Side-chain changes in an antibody Fv against an addiction module antitoxin

The target was an addiction module antitoxin from Alphaproteobacteria: MAITLENYDSAEHFTDPAAQDELIRDAIEQGDAGYLAHAIGIVLRANGMTKAQSDTGMKRQALYRAFSQAGNPTLDTFLKALKSAGLEITIKHATAA

The starting Fv was: VH: EVQLVQSGAEVKKPGSSVKVSCKASGGTFSNFVFSWVRQAPGQGLEWMGVIDVIFRAANYAQKFQGRVTITADESTSTAYMELSSLRSEDTAVYYCARTSESGFLSGLLEYWGQGTLVTVSS VL: NFMLTQPHSVSESPGKTVTISCTRSSGSIGDGLVQWYQQRPGSAPTTVIYDDDERPSGVPDRFSGSIDSSSNSASLTISGLKTEDEADYYCQSDGDKPYTIVFGGGTKLTVL

Predicted structure:
Amino acid sequence: MAITLENYDSAEHFTDPAAQDELIRDAIEQGDAGYLAHAIGIVLRANGMTKAQSDTGMKRQALYRAFSQAGNPTLDTFLKALKSAGLEITIKHATAA
Amino acid sequence: EVQLVQSGAEVKKPGSSVKVSCKASGGTFSNFVFSWVRQAPGQGLEWMGVIDVIFRAANYAQKFQGRVTITADESTSTAYMELSSLRSEDTAVYYCARTSESGFLSGLLEYWGQGTLVTVSS
Amino acid sequence: NFMLTQPHSVSESPGKTVTISCTRSSGSIGDGLVQWYQQRPGSAPTTVIYDDDERPSGVPDRFSGSIDSSSNSASLTISGLKTEDEADYYCQSDGDKPYTIVFGGGTKLTVL
Repeated sequence: MAITLENYDSAEHFTDPAAQDELIRDAIEQGDAGYLAHAIGIVLRANGMTKAQSDTGMKRQALYRAFSQAGNPTLDTFLKALKSAGLEITIKHATAA
Repeated sequence: EVQLVQSGAEVKKPGSSVKVSCKASGGTFSNFVFSWVRQAPGQGLEWMGVIDVIFRAANYAQKFQGRVTITADESTSTAYMELSSLRSEDTAVYYCARTSESGFLSGLLEYWGQGTLVTVSS
Repeated sequence: NFMLTQPHSVSESPGKTVTISCTRSSGSIGDGLVQWYQQRPGSAPTTVIYDDDERPSGVPDRFSGSIDSSSNSASLTISGLKTEDEADYYCQSDGDKPYTIVFGGGTKLTVL
């Protein structure tokens, strides 16, 4: 199938909290750690990396590395980043659909 | 080995459009973020915009909003920048650049294309 | 958005040390990572410092980068200047919002 060039969505969309929630939800459903890390990185960036550094106690270089497509942050790092970003995680048992 | 190869120089009339291509090799194209940067003769580097191929999203510098469109074709590993309504002050060398392995957050433009001269004259 | 201000030009003799400043106009210099690029006439820029103070492979250790929170600036320092260091130098940082990049205005380094 021939691939046509298409106009990508505006990245300003991802500065909106509702769009950020959707991006993170999609990443969690896919189960791809790198995709999720990249999504969290966008949220941290929108809130300010100085704030993220202060809130997590991590150096900027470490935060950027952890929250990139190639990153695989520790669970502790992930949880601190969520708290810094103002994000809550909720876990429930899967139910029959 | 990462390599960014851009399309050749162009001479354009005022009011027309130009579309510059940037073919990437080395690494998986859909894992990266690409920026376009231009440089008018004797001037500094000017960021035009970016495309995040991972999330299929683009953003443009305010100066170019409405005139620039950045796209990608994953099947050919090629990014494109189209600038419309050309004026003489758009005469510049246009570069594509790829972000580092850490993704776009660092802002590092680790690999650069060779540049494409676009001359706008009547 | 903020601006990154660099001196228009600096000069120094071979063997000496030069420092090029990059001052952020609003917000904290620490809100992003600072990159430094070297550009010779007719060529694409190449990275000499990334992530504030890291050197790419092949860049001599006489190039160093630093951040100063009190002056809200980054600096590129080149010691043991050589004539081949004569070039334009640009700082670059992340913008205020995701998917934005800001370049400094550039500094012409002349090695006398």

Binder residues carry H: or L: for the heavy or light chain, and target residues have no prefix. Numbering runs sequentially along each chain. All structures and outcomes here were computed, and none has been tested experimentally.

In the starting model, CDR-H2 ran alongside the target's N-terminal stretch, from Leu5 to Ala11, and reached a helical surface formed by Phe14, Leu23, Tyr35, His38 and Ile42. CDR-H3 lay between His38 and Tyr64. The light chain covered a more polar region that included Arg45, Arg60 and Gln61. Each round was built on the running best and compared with it.

1. H:Leu105Tyr replaced a CDR-H3 leucine that rested against Gly41, Tyr64 and Phe67. The predicted effect was neutral, so the starting design remained the running best. The tyrosine kept Gly41 and Tyr64 and traded Phe67 for Ile42 and Arg45, while H:Phe104 lost His38. The larger ring seems to have redistributed the packing without improving it.

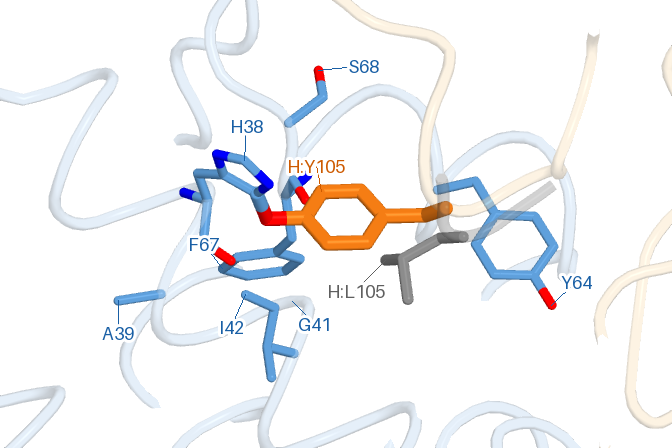
H:Leu105Tyr, with the old side chain in gray, the new one in orange, and target residues including Gly41, Ile42, Tyr64 and Phe67 in blue. These views use one predicted model apiece and draw its polar contacts as dashes; the description keeps to bonds found in a majority of the models.

2. H:Asn31Gln + H:Ile54Asn altered a CDR-H1 residue that grazed Gln69 and a CDR-H2 residue that lay against Tyr35, His38 and Gln69. Together they had no appreciable predicted effect and were dropped. H:Gln31 stayed peripheral, while H:Asn54 kept Tyr35 and hydrogen-bonded to Gln69, perhaps making up for the lost nonpolar contact.

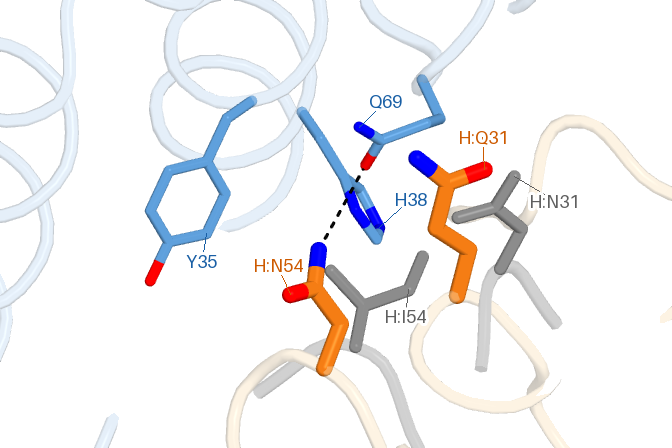
H:Asn31Gln + H:Ile54Asn with target Tyr35, His38 and Gln69.

3. H:Arg56Leu removed a CDR-H2 arginine that formed a salt bridge with Glu6, leaned on Tyr8 and shared a main-chain hydrogen bond with Asp9. In the prediction the effect was neutral, and arginine stayed. Leucine touched Leu5 instead, suggesting that the arginine's interactions were replaceable.

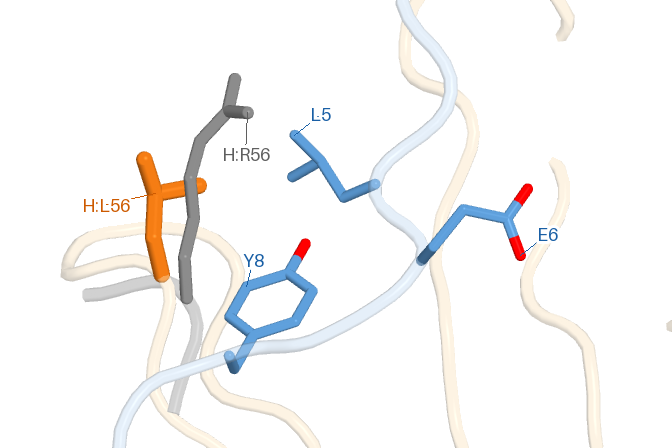
H:Arg56Leu beside target Leu5, Glu6 and Tyr8.

4. L:Asp31Gly took the side chain from a CDR-L1 residue that hydrogen-bonded to Thr50 and also made backbone hydrogen bonds with Thr50 and Tyr64. The predicted effect was negligible, and the change was not kept. Glycine only brushed Thr50 and Arg60, and CDR-H2 lost contacts with Tyr8 and Asp9. The aspartate's bonds apparently contributed little overall.

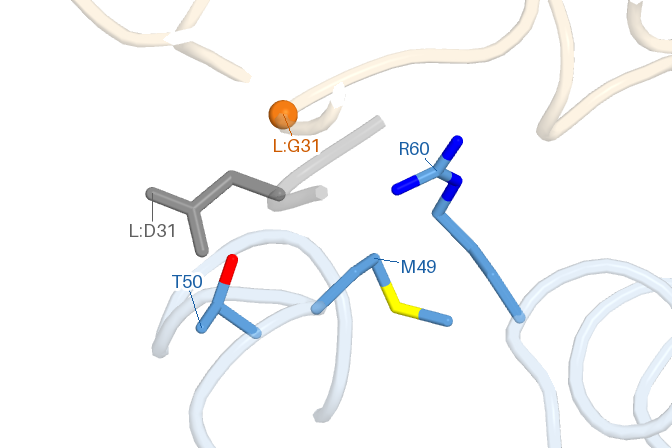
L:Asp31Gly near target Met49, Thr50 and Arg60.

5. H:Ile51Met + L:Asp52Gln changed a CDR-H2 residue touching Tyr8 and a CDR-L2 residue salt-bridged to Arg60. The pair was predicted to be neutral and was set aside. Methionine found no stable partner, glutamine just reached Gln61, and the backbone hydrogen bond between L:Gly32 and Arg60 disappeared. Surface salt bridges compete with water, which may explain the tolerance.

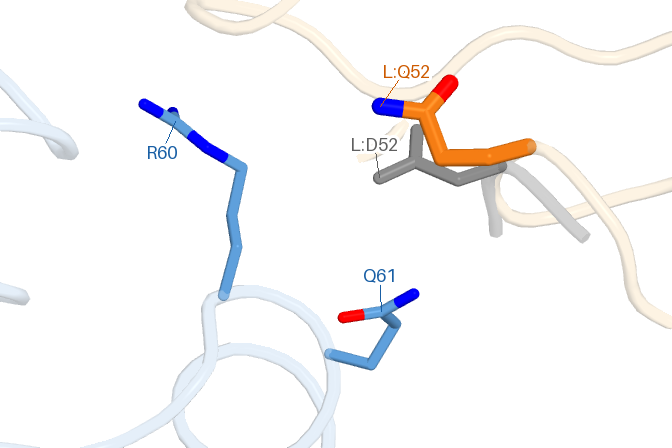
L:Asp52Gln with target Arg60 and Gln61.

6. H:Ile54Arg + L:Pro98Leu replaced the isoleucine against Tyr35, His38 and Gln69, along with a CDR-L3 proline against Thr15, Arg45 and Ala46. The predicted effect was positive, and both changes entered the running best. H:Arg54 packed only against Tyr35. L:Leu98 kept Arg45 and reached Ala11, Phe14 and Ile42, while H:Phe104 gained Ser68. Leucine plausibly suited that nonpolar patch, but this round could not divide the credit between the two changes.

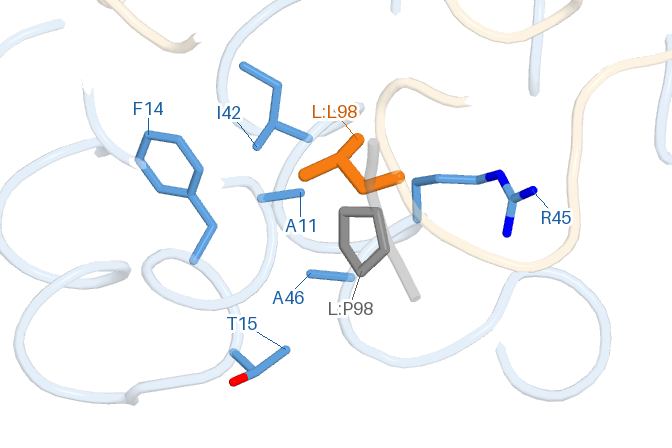
L:Pro98Leu among target Ala11, Phe14, Thr15, Ile42, Arg45 and Ala46.

7. H:Asn59Tyr put an aromatic ring at a CDR-H2 position in light contact with Ala11. With a neutral predicted effect, it was not carried forward. The tyrosine lay over Ser10 and Ala11, and L:Lys97 formed a salt bridge with Glu12. These additions may have been too exposed to matter.

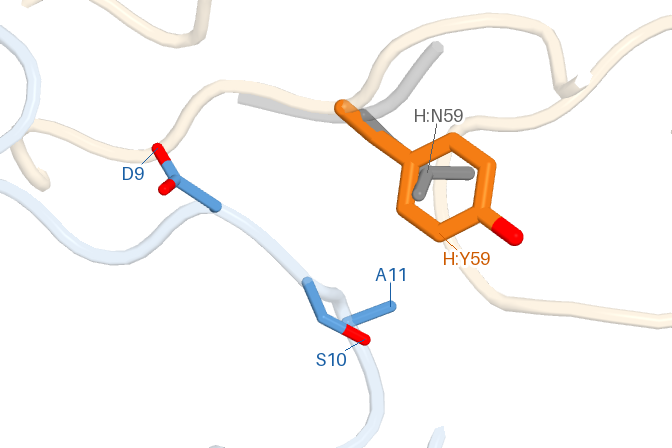
H:Asn59Tyr alongside target Asp9, Ser10 and Ala11.

8. H:Arg54Trp exchanged the arginine lying against Tyr35 for a bulky, uncharged aromatic. Here the predicted effect was negative, so arginine remained. Tryptophan contacted Tyr35 and Gln69, but among other shifts H:Asp52 lost its hydrogen bond to His38. The rigid ring may have disturbed that neighboring interaction, or the missing charge may have mattered.

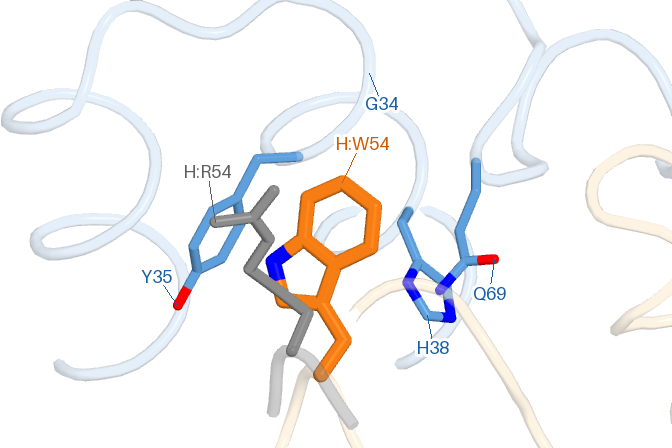
H:Arg54Trp with target Gly34, Tyr35, His38 and Gln69.

9. H:Ala57Trp enlarged a CDR-H2 alanine that sat against Phe14. The change had a negative predicted effect and was discarded. Tryptophan spread across Asp9, Ser10, Ala11 and Phe14, while farther away L:Asp94 lost its packing with Tyr64. Fitting so large a ring where the two backbones ran close together may have shifted the binder unfavorably.

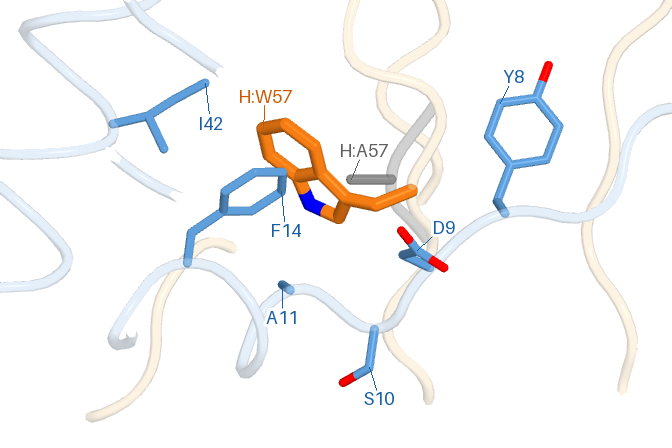
H:Ala57Trp near target Asp9, Ser10, Ala11 and Phe14.

10. L:Asp94Glu added a methylene to a CDR-L3 residue that was salt-bridged to Arg45 and both hydrogen-bonded to and packed against Tyr64. The predicted effect came out positive, and the change joined the running best. Glutamate retained those interactions and added a salt bridge with Arg60, so its longer reach probably let one carboxylate serve both arginines. Elsewhere, Arg65 gained contact with H:Ser102 and lost a salt bridge with L:Glu54.

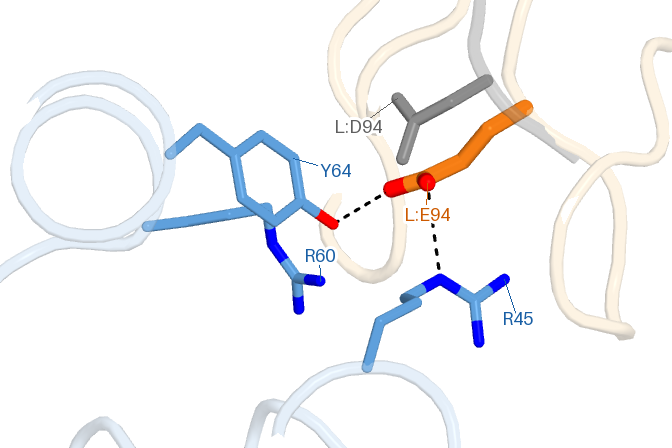
L:Asp94Glu with target Arg45, Arg60 and Tyr64.

11. L:Asp96Gln removed the charge from a CDR-L3 residue that made a backbone hydrogen bond with Arg45. The prediction showed essentially no effect, and aspartate was retained. Glutamine made the same bond, consistent with an interaction that depended little on the binder's side chain.

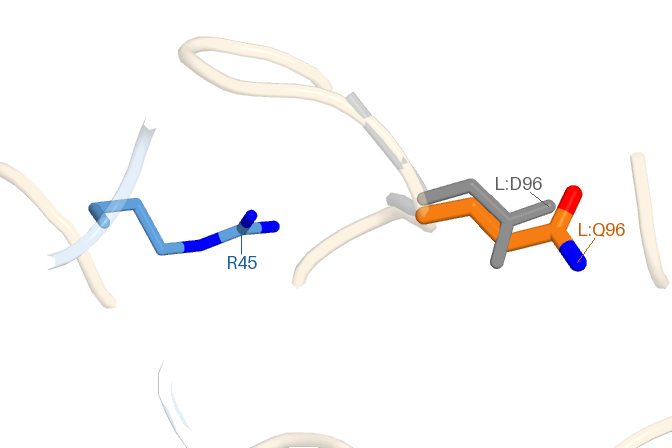
L:Asp96Gln beside target Arg45.

12. H:Arg54Gln substituted a shorter, uncharged polar residue for the arginine on Tyr35. Its predicted effect was negative, leaving the running best unchanged. Glutamine kept Tyr35 and even added a hydrogen bond to His38, so the contacts did not explain the result. Since tryptophan also fell short, arginine's charge or long flexible chain may have been useful.

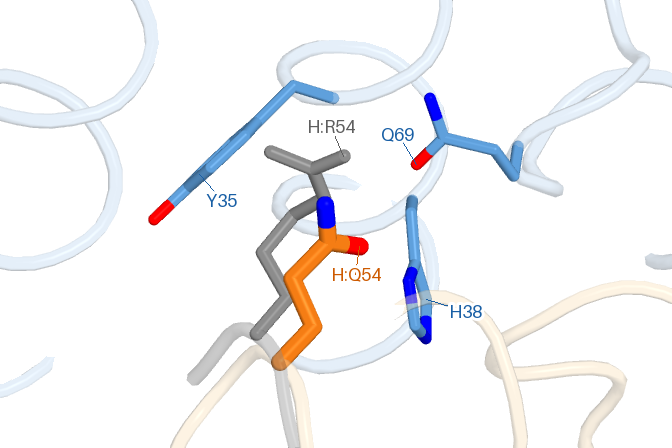
H:Arg54Gln with target Tyr35, His38 and Gln69.

13. H:Phe55Val shrank a CDR-H2 side chain nestled among Leu23, Tyr35, His38, Ala39 and Ile42. A positive predicted effect made this the new running best. Valine kept Leu23 and Ile42, picked up Phe14 and gave up the rest. A compact branched residue may have fitted this hydrophobic pocket with less strain than the ring did.

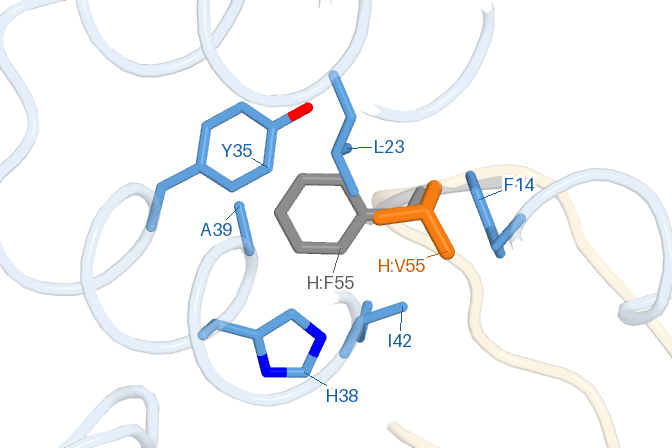
H:Phe55Val among target Phe14, Leu23, Tyr35, His38, Ala39 and Ile42.

14. H:Ala57Ser added a hydroxyl to the alanine facing Phe14. The predicted effect was neutral, and alanine stayed. Serine made only glancing contacts with Tyr8, Asp9, Ala11 and Phe14. Taken with round 9, this suggested that small size mattered more here than strict hydrophobicity.

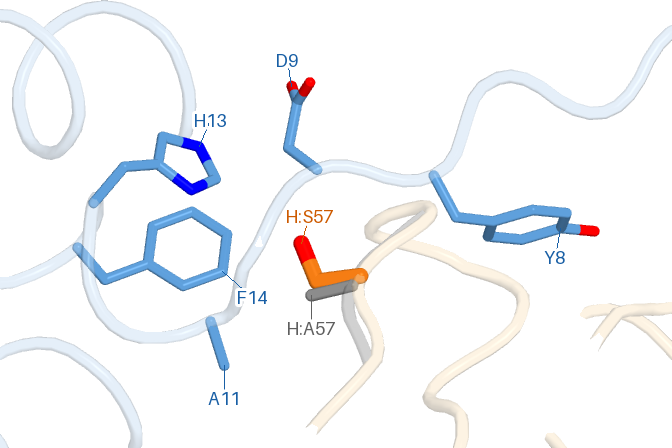
H:Ala57Ser near target Tyr8, Asp9, Ala11 and Phe14.

15. H:Ile51Pro replaced the isoleucine that touched Tyr8 at the beginning of CDR-H2. The predicted effect was strongly negative, and the change was rejected. Proline still touched Tyr8, although H:Phe104 lost Ile42 amid other rearrangements. Methionine had been tolerated in round 5 without that Tyr8 contact, so the likelier cause was the backbone. Proline lacks an amide hydrogen and could have distorted the strand supporting the loop.

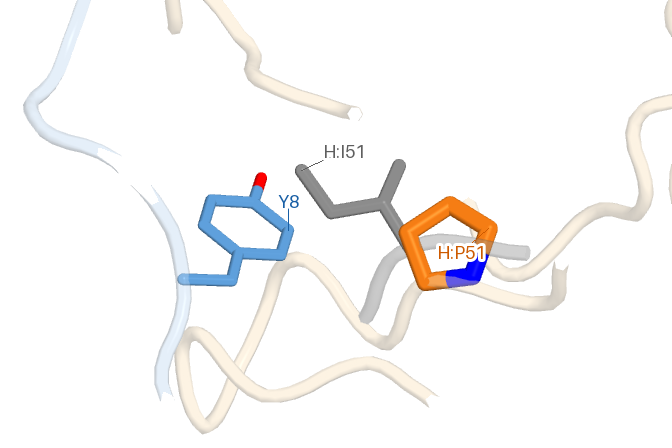
H:Ile51Pro beside target Tyr8.

16. H:Arg56Met + L:Gly30Trp changed the arginine that contacted Tyr8 and the Asp9 backbone, plus a CDR-L1 glycine that skimmed Arg60. The pair had a large negative predicted effect, and neither was kept. Methionine lay against Leu5 and Tyr8 without the Asp9 bond, while tryptophan gained packing and a backbone hydrogen bond with Arg60. New hydrogen bonds appeared elsewhere, but CDR-H3 lost packing with Ile42, Arg65 and Ser68. The earlier tolerance of H:Leu56 made tryptophan the likelier cause, though it was never tested alone.

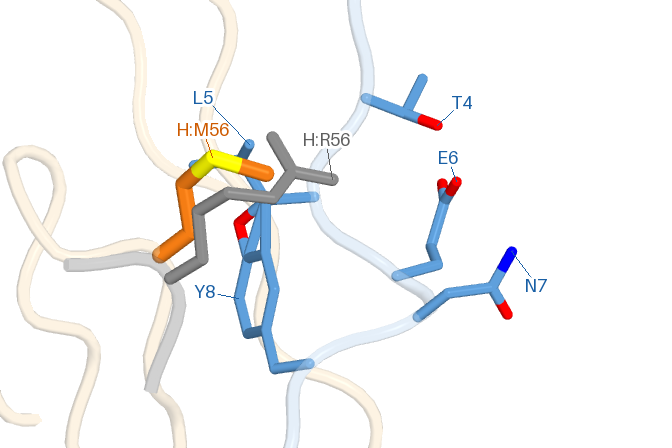
H:Arg56Met along the target stretch from Thr4 to Tyr8.

17. H:Arg56Lys offered a different positive side chain at the position contacting Tyr8 and the Asp9 backbone. No clear effect was predicted, so arginine was kept. Lysine made only marginal contact with Asp9, again suggesting that arginine's particular interactions were dispensable.

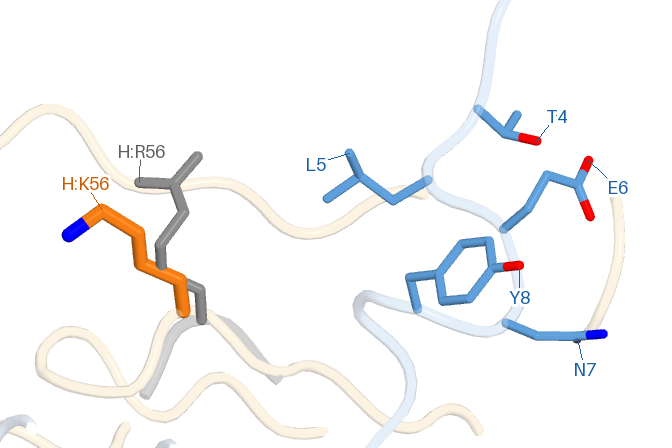
H:Arg56Lys with target Thr4, Leu5, Glu6, Asn7 and Tyr8.

The best design overall came from round 13 and carried H:Ile54Arg + H:Phe55Val + L:Asp94Glu + L:Pro98Leu. Relative to the start, their combined predicted effect was strongly positive, and the interface was modelled with confidence.

Its sequence was: VH: EVQLVQSGAEVKKPGSSVKVSCKASGGTFSNFVFSWVRQAPGQGLEWMGVIDVRVRAANYAQKFQGRVTITADESTSTAYMELSSLRSEDTAVYYCARTSESGFLSGLLEYWGQGTLVTVSS VL: NFMLTQPHSVSESPGKTVTISCTRSSGSIGDGLVQWYQQRPGSAPTTVIYDDDERPSGVPDRFSGSIDSSSNSASLTISGLKTEDEADYYCQSEGDKLYTIVFGGGTKLTVL

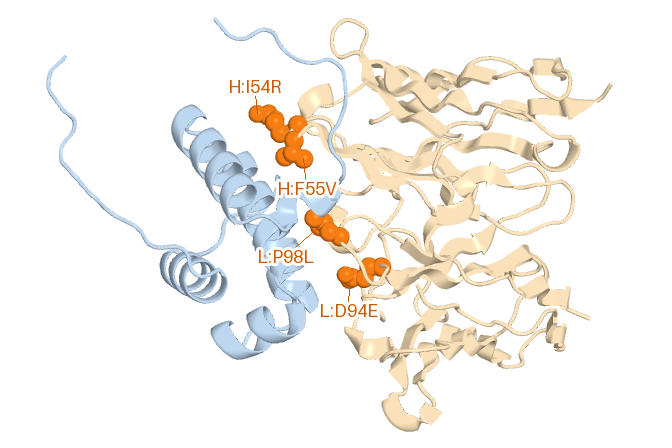
The whole final complex, with the target in pale blue, the binder in pale orange and the side chains that differ from the start as orange spheres.

On the target's hydrophobic surface, the predictions favored aliphatic side chains of moderate size. H:Val55 against Phe14, Leu23 and Ile42 did better than phenylalanine despite touching less of the target. L:Leu98 covered Ala11 and Phe14, although its contribution was never isolated. Next to Tyr35, H:Arg54 was preferred over tryptophan or glutamine. In the basic region, the favored residue was L:Glu94, an acid long enough to bridge Arg45 and Arg60 while hydrogen-bonding to Tyr64.

Those positions surrounded contacts present in both the starting and final models: H:Phe104 on His38 and Ile42, H:Leu105 and L:Leu33 on Tyr64, and the H:Ala58 backbone paired with Asp9 and Ala11. The predictions left room for variation at H:Arg56, H:Asn59 and L:Asp96. They favored keeping H:Ala57 small, avoiding proline in place of H:Ile51 and, less certainly, avoiding bulk at L:Gly30. Added contact alone was a poor guide, since every variant that introduced a tryptophan had a negative predicted effect.